# Fitting a helical minibinder to a phage integrase SAM-like domain

A tyrosine projects from a strand of the target and meets side chains from two helices of the binder. Near it lies a phenylalanine, and around this aromatic patch are positively charged lysines and arginines. The site belongs to a phage integrase SAM-like domain-containing protein from Bacteroidota. All structures and outcomes described here are computed predictions, and none has been checked by experiment.

Target sequence: MGKVKLRKKPISKGRMTLYLDIYPPVPNLNKKKFIRFHYLRLYIYQSPKLKVEKTHNRETLNLAKNICAKRQLEIQNRSV

Starting binder, 70 residues: SDKIFEKLYDKILDKMMNEVFKEIERIEESIEKSGIKISDEDFQEIVEDLFQEANDKAYEKLEKMMKELS

Predicted structure:
């Protein structure tokens, strides 16, 4: 049974980067490799203080959660 | 059981992922400073290669640790 988790890692400038952790790993499109992690190129503020920063984090996390859920459904429909 | 090995592997890999994202940042900065245009697809291939290297190194480290303990 495959699981997709949304994960975060701290990076520079007081930000956290977002990525997906897919376990067990899935084959990619050309089937030569297995993919465990998917980098989203999405960032959030680690310690948001301004209203604009808090709004950004909420919207970005909502987007990332939707991507994670879509990927979870794709895996449950199997093969990708 | 294999669950113990999986947890050790995951812990080693998680630490290596810290270094992977630092490297990704350095690569992004280098691309920006150089002015080189790179497609999103090519960038994701670079990132996937870094993830694969981390996976391979984590497995190698686990095997080495287990052999030294036996």
């Amino acid at each position: 049974m495959g699981k997709v988790k949304l994960r975060k890692k701290p990076i520079s400038k007081g930000r956290m980067t977002l990525y997906l952790d897919i376990y067990p790993p899935v084959p990619n499109l050309n089937k030569k490799k297995f993919i465990r992690f998917h980098y989203l190129r999405l960032y959030i503020y680690q310690s948001p203080k301004l209203k604009v920063e808090k709004t950004h984090n909420r919207e970005t996390l909502n987007l990332a959660k939707n991507i994670c859920a879509k990927r979870q459904l794709e895996i449950q429909n199997r093969s990708v | 059981s294999d669950k113990i090995f999986e947890k050790l592997y995951d812990k080693i890999l998680d630490k290596m992922m810290n270094e992977v994202f630092k490297e990704i940042e350095r690569i992004e900065e280098s691309i920006e400073k150089s002015g080189i245009k790179i497609s999103d697809e090519d960038f994701q291939e670079i990132v996937e290669d870094l993830f694969q290297e981390a996976n391979d190194k984590a497995y190698e480290k686990l095997e080495k640790m287990m052999k030294e303990l036996s």

The tyrosine is target Y39, and the phenylalanine is target F37. From helix 1, binder L13, M17, F21 and I24 cover this patch, joined by F43, V47 and F51 from helix 2. Acidic binder residues pair with the surrounding positive charges. Each variant makes substitutions in the best binder so far, called the reference, and is compared with it. The starting design is the first reference.

## 1. L13I and Q44V

For L13I with Q44V, the prediction is a large setback. Binder I13 still touches target F37. On helix 2, V44 rests against target Y39, but its hydrocarbon side chain cannot replace the glutamine's hydrogen bond to that residue's backbone. Other contacts shift too, with binder I24 leaving target Y39. The missing bond is a plausible cause, although neither substitution is tested alone.

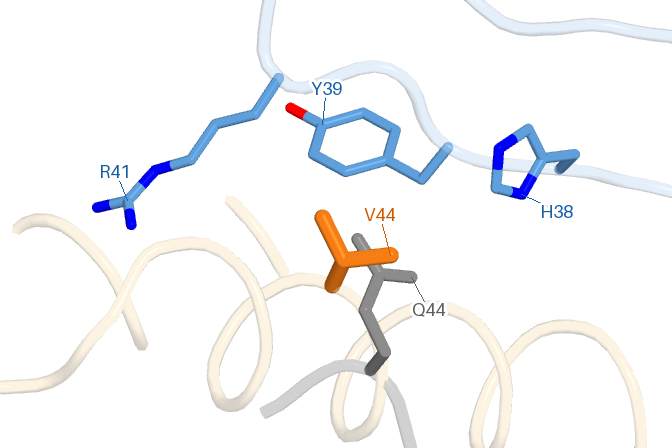
Q44V beside target H38, Y39 and R41, with the old side chain gray, the new one orange and target residues blue. In every panel, a dashed line is a polar contact in that particular model; the text follows the consensus of the predictions, so the two can differ.

## 2. E25D and V47E

The sequence containing E25D and V47E is predicted to bind much more loosely, and no reliable complex emerges. In the reference, binder E25 touches target I11, hydrogen-bonds to S12 and pairs with R15, while binder V47 lies against target Y39. Aspartate may be too short for the first role, and a charged glutamate may be ill suited to the second.

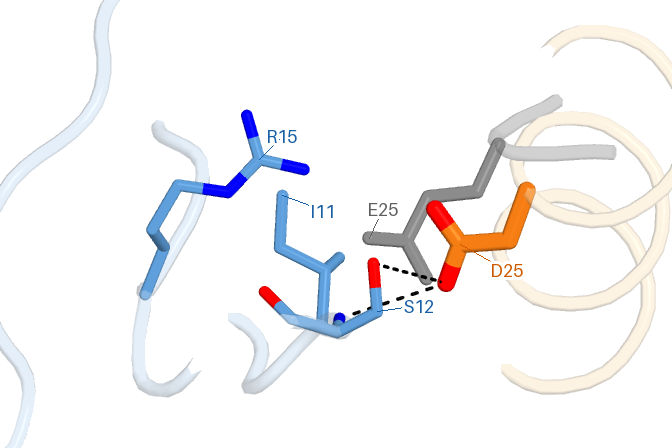
E25D beside target I11, S12 and R15.

## 3. E25L and F51D

With E25L and F51D, predicted recognition of the target is far poorer than in the reference. The binder's placement is uncertain, so only the old contacts offer clues. Leucine cannot make the polar bonds of binder E25, and aspartate removes the ring that covers target F37 and Y39. Either loss could be costly.

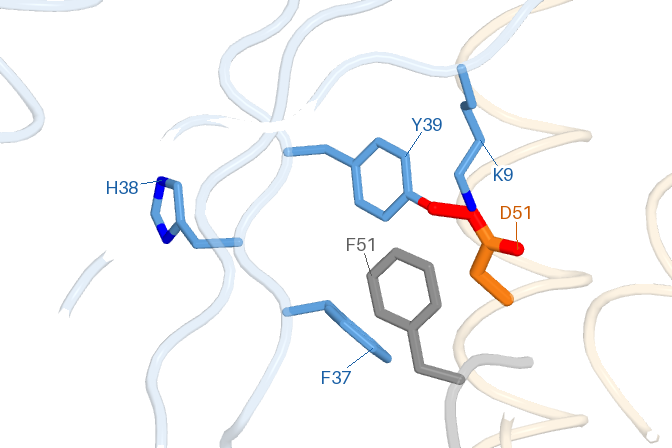
F51D beside target F37, H38 and Y39.

## 4. Q44L and E48D

Q44L and E48D are expected to leave the binder much less able to bind, with no dependable docking arrangement. Leucine, like valine, lacks the amide that bonds to the backbone of target Y39. Aspartate shortens a side chain that leans on target I35, possibly weakening another contact from helix 2.

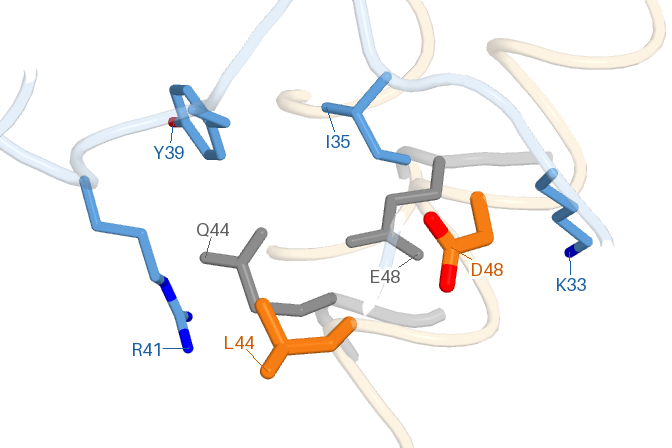
Q44L and E48D, laid onto the earlier design's pose, near target I35 and Y39.

## 5. F43Q and E48M

The modelled complex bearing F43Q and E48M is likely much looser than the reference complex. Binder M48 preserves the contact with target I35. Binder Q43 hydrogen-bonds to target R41 but gives up the phenylalanine's contact with Y39, and binder E28 loses its salt bridge to that arginine. The new bond may be a poor exchange for these losses.

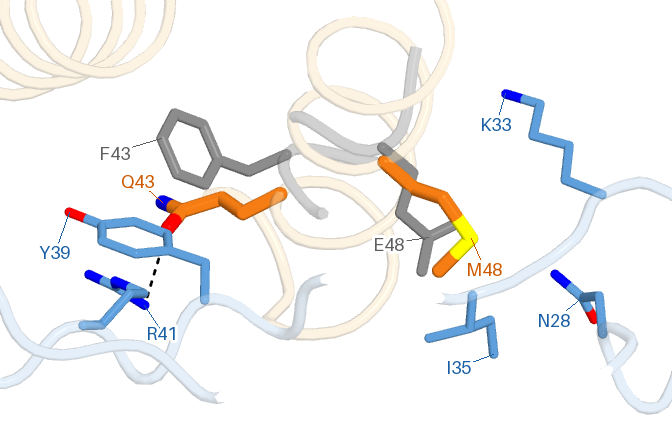
F43Q and E48M near target I35, Y39 and R41.

## 6. F21K and I24M

For F21K with I24M, the computed result is a large setback, and the binder cannot be placed with confidence. In the reference, binder F21 nestles among target K9, T17, Y19 and Y39, with binder I24 also touching Y39. Lysine would bring positive charge into this pocket beside target K9, a likely penalty, though the methionine may contribute.

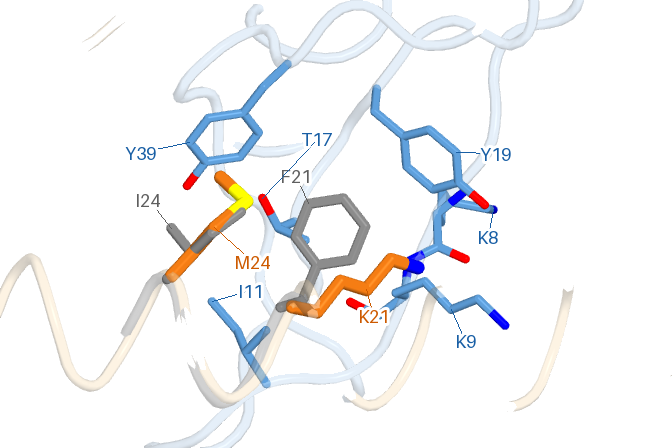
F21K and I24M, laid onto the earlier design's pose, near target K9, T17, Y19 and Y39.

## 7. D10Y and F21V

The sequence containing D10Y and F21V is predicted to bind more loosely. On helix 1, Y10 trades a salt bridge with target R36 for contact with target Y23. Binder V21 touches target K9, Y19 and F37 but no longer reaches T17 or Y39. Both the lost charge pair and an underfilled pocket could matter.

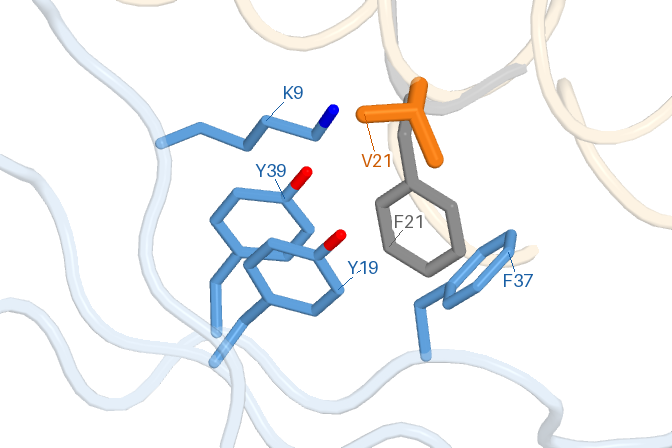
F21V near target K9, Y19, F37 and Y39, with the old binder laid onto the new pose.

## 8. M17E and F21M

With M17E and F21M, modelled recognition is far poorer, and the geometry of the complex is unresolved. Binder M17 ordinarily lies against target F37, where a carboxylate would probably be costly to bury. Methionine keeps binder position 21 nonpolar but replaces a rigid ring with a flexible chain. Their effects cannot be separated.

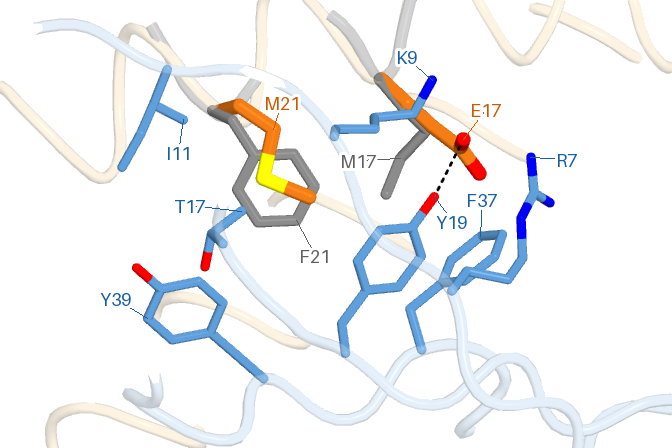
M17E and F21M near target K9, Y19, F37 and Y39.

## 9. D10E and D49S

D10E and D49S are expected to leave the binder better able to bind. Binder E10 keeps the salt bridge to target R36 with a side chain one methylene longer. On helix 2, S49 gives up the aspartate's bridge to target K33 and has no stable partner, while binder E45 gains a bridge to target K31. Longer reach or rearranged charge pairs may help, but the contacts do not settle the cause. Both substitutions enter the reference.

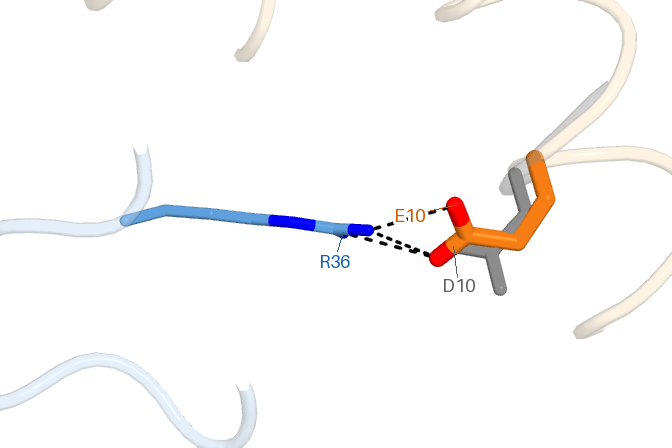
D10E beside target R36.

## 10. K15G and F21L

The complex bearing K15G and F21L is predicted to be about as tight as the reference complex. Binder position 15 has no lasting target contact before or after. L21 meets target K9, T17, Y19 and Y39 just as phenylalanine does, suggesting that a sufficiently large aliphatic side chain can serve here. Neither substitution is kept.

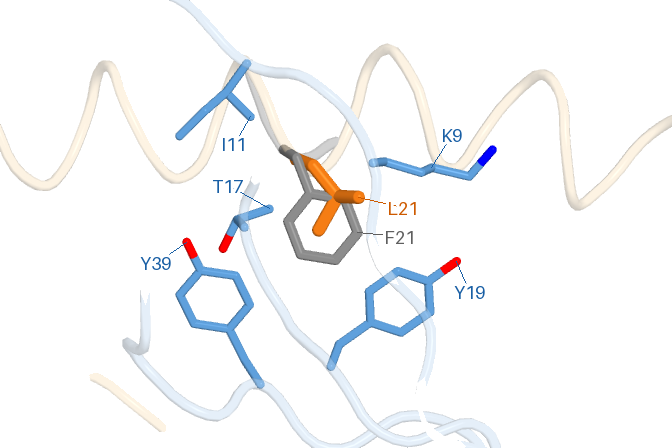
F21L among target K9, T17, Y19 and Y39.

## 11. E10D and V47Y

For E10D with V47Y, the prediction is a setback. Binder D10 still pairs with target R36, and binder Y47 keeps contact with target Y39 while adding a hydrogen bond to R41. However, binder F43 and Q44 lose their interactions with target Y39, and binder E28 loses its bond to target Y43. The bulky tyrosine may displace its neighbours, though shortening position 10 could also contribute.

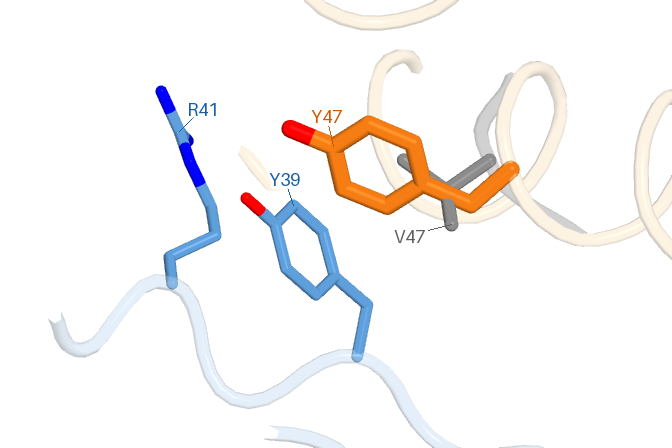
V47Y beside target Y39 and R41.

## 12. N18S and F21L

The sequence containing N18S and F21L is predicted to bind with roughly unchanged tightness. On helix 1, S18 only grazes target K9, which asparagine both touches and hydrogen-bonds. Binder L21 again preserves the pocket contacts. New interactions, including binder M17 with target K9 and binder E29 with target K13, may offset the loss. The reference stays the same.

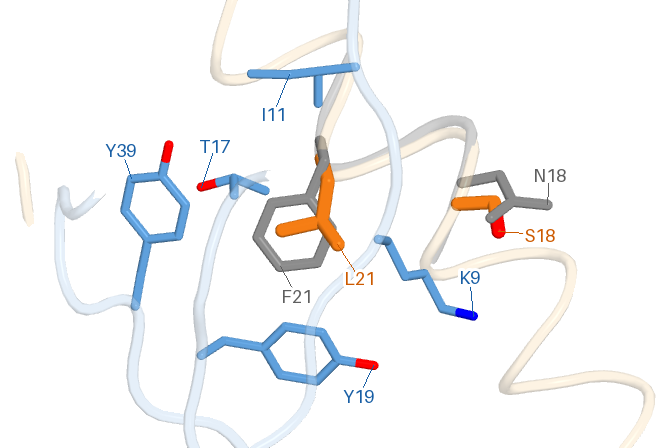
N18S and F21L near target K9, T17, Y19 and Y39.

## 13. D40E and N55I

With D40E and N55I, predicted recognition improves over the reference. Both lie on helix 2. Binder E40 retains the salt bridge to target R41. Where binder N55 only brushes target F37, isoleucine rests against both R36 and F37, and binder F51 gains contact with target H38. A wider nonpolar contact is an attractive explanation, although the longer glutamate may share the credit. This variant becomes the reference.

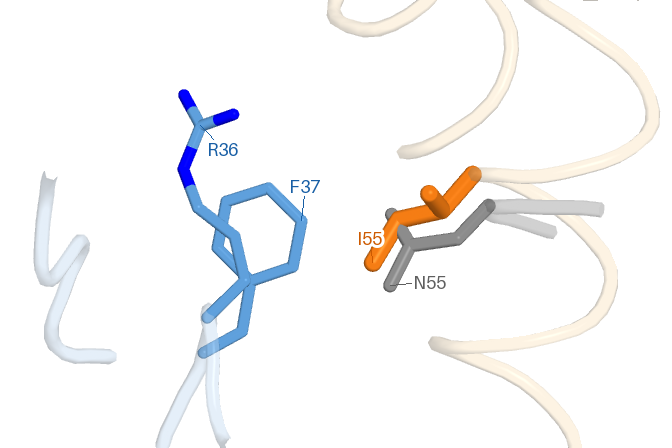
N55I beside target R36 and F37.

## 14. E10L and N18Q

E10L and N18Q are expected to leave the binder less able to bind. Uncharged L10 cannot form a salt bridge with target R36 and scarcely reaches it. The longer Q18 moves its hydrogen bond from target K9 to the backbone of P10. Binder D14 also loses its bridge to target R7 and its backbone hydrogen bond with K9, suggesting a disturbed polar network along helix 1.

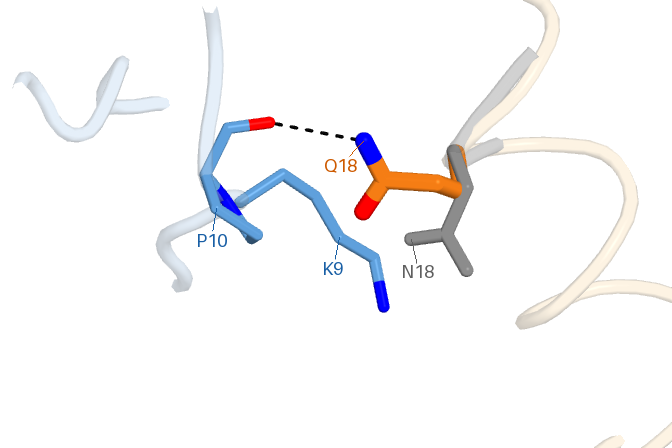
N18Q beside target K9 and P10.

## 15. N18S and F51L

The modelled complex bearing N18S and F51L is likely looser than the reference complex. Binder S18 again makes little contact with target K9. Binder L51 still touches target F37 but loses H38 and Y39, and binder Q44 no longer bonds to the Y39 backbone. Since N18S is tolerated in variant 12, suspicion falls on the missing ring, although the backgrounds differ.

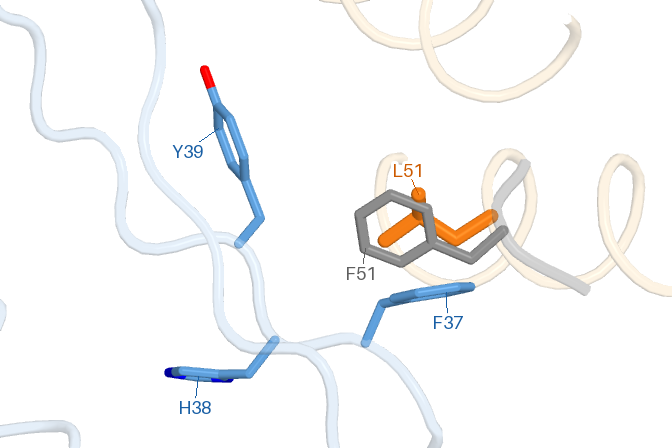
F51L beside target F37, H38 and Y39.

## 16. L13V and E28R

For L13V with E28R, the computed result is a setback. Binder V13 maintains contact with target F37. In the reference, E28 on helix 1 hydrogen-bonds to target Y39 and Y43 and pairs with R41. Arginine keeps only the bond to Y39 and places a like charge beside R41, so repulsion is a reasonable inference. Binder D14 also loses target R7, and binder Q44 loses its bond to the target backbone.

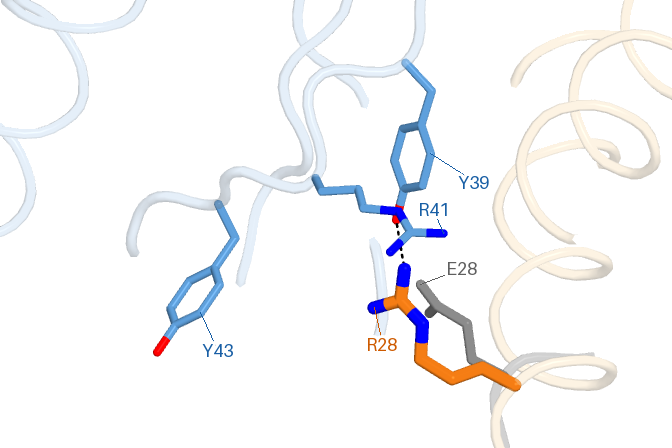
E28R beside target Y39, R41 and Y43.

## 17. E25M and E28F

The sequence containing E25M and E28F is predicted to bind much more loosely, without a trustworthy bound structure. Both substitutions remove carboxylates from helix 1. Nonpolar side chains cannot reproduce the salt bridges to target R15 and R41 and are poor partners for target S12 and Y43, which probably leaves this end of the helix weakly anchored.

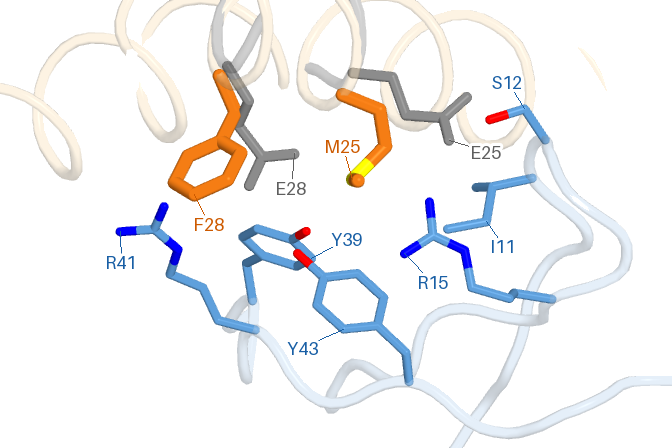
E25M and E28F, laid onto the earlier design's pose, near target S12, R15, R41 and Y43.

## 18. F21L and S49D

With F21L and S49D, predicted recognition is about equal to that of the reference. Binder L21 once more meets the same target residues as phenylalanine. Binder D49 restores the bridge to target K33, while binder F51 loses target H38. The restored bridge brings no evident net benefit, and neither substitution is carried forward.

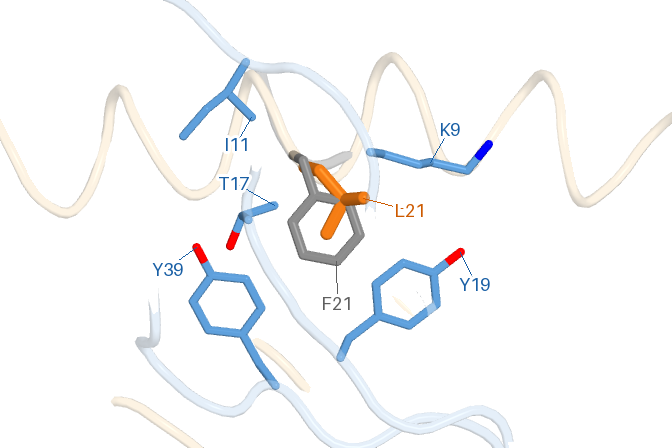
F21L among target K9, T17, Y19 and Y39.

## The resulting design and what the target favors

The best design is variant 13, which carries D10E, D40E, D49S and N55I and is predicted to bind far better than the starting design.

Final sequence: SDKIFEKLYEKILDKMMNEVFKEIERIEESIEKSGIKISEEDFQEIVESLFQEAIDKAYEKLEKMMKELS

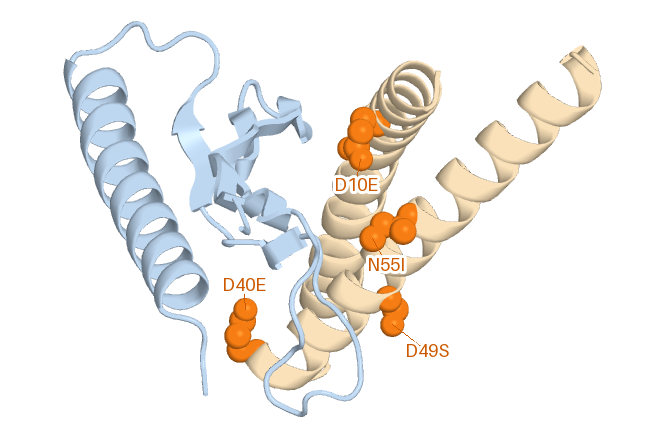
The whole final complex, with the target pale blue, the binder pale orange and side chains that differ from the start shown as orange spheres.

The predictions favor a nonpolar cover over target F37 and Y39, supplied by binder L13, M17, F21, I24, F43, V47, F51 and I55. Position 21 accepts phenylalanine or leucine. The favored designs keep phenylalanine at 43 and 51, a compact valine at 47, and glutamine at 44 to bond with the backbone of target Y39.

Around this centre, they favor acidic side chains: binder E10 for target R36, D14 for target R7 and K9, E25 for target S12 and R15, and E28 and E40 for target R41. A bridge from binder position 49 appears dispensable, and position 18 can accept serine alongside L21.

Because substitutions come in pairs, advice on single positions remains an inference. The predictions disfavor charges within the nonpolar cover, shortening or neutralizing binder E25, positive charge beside target R41, and new hydrogen bonds gained at the expense of contact with target Y39.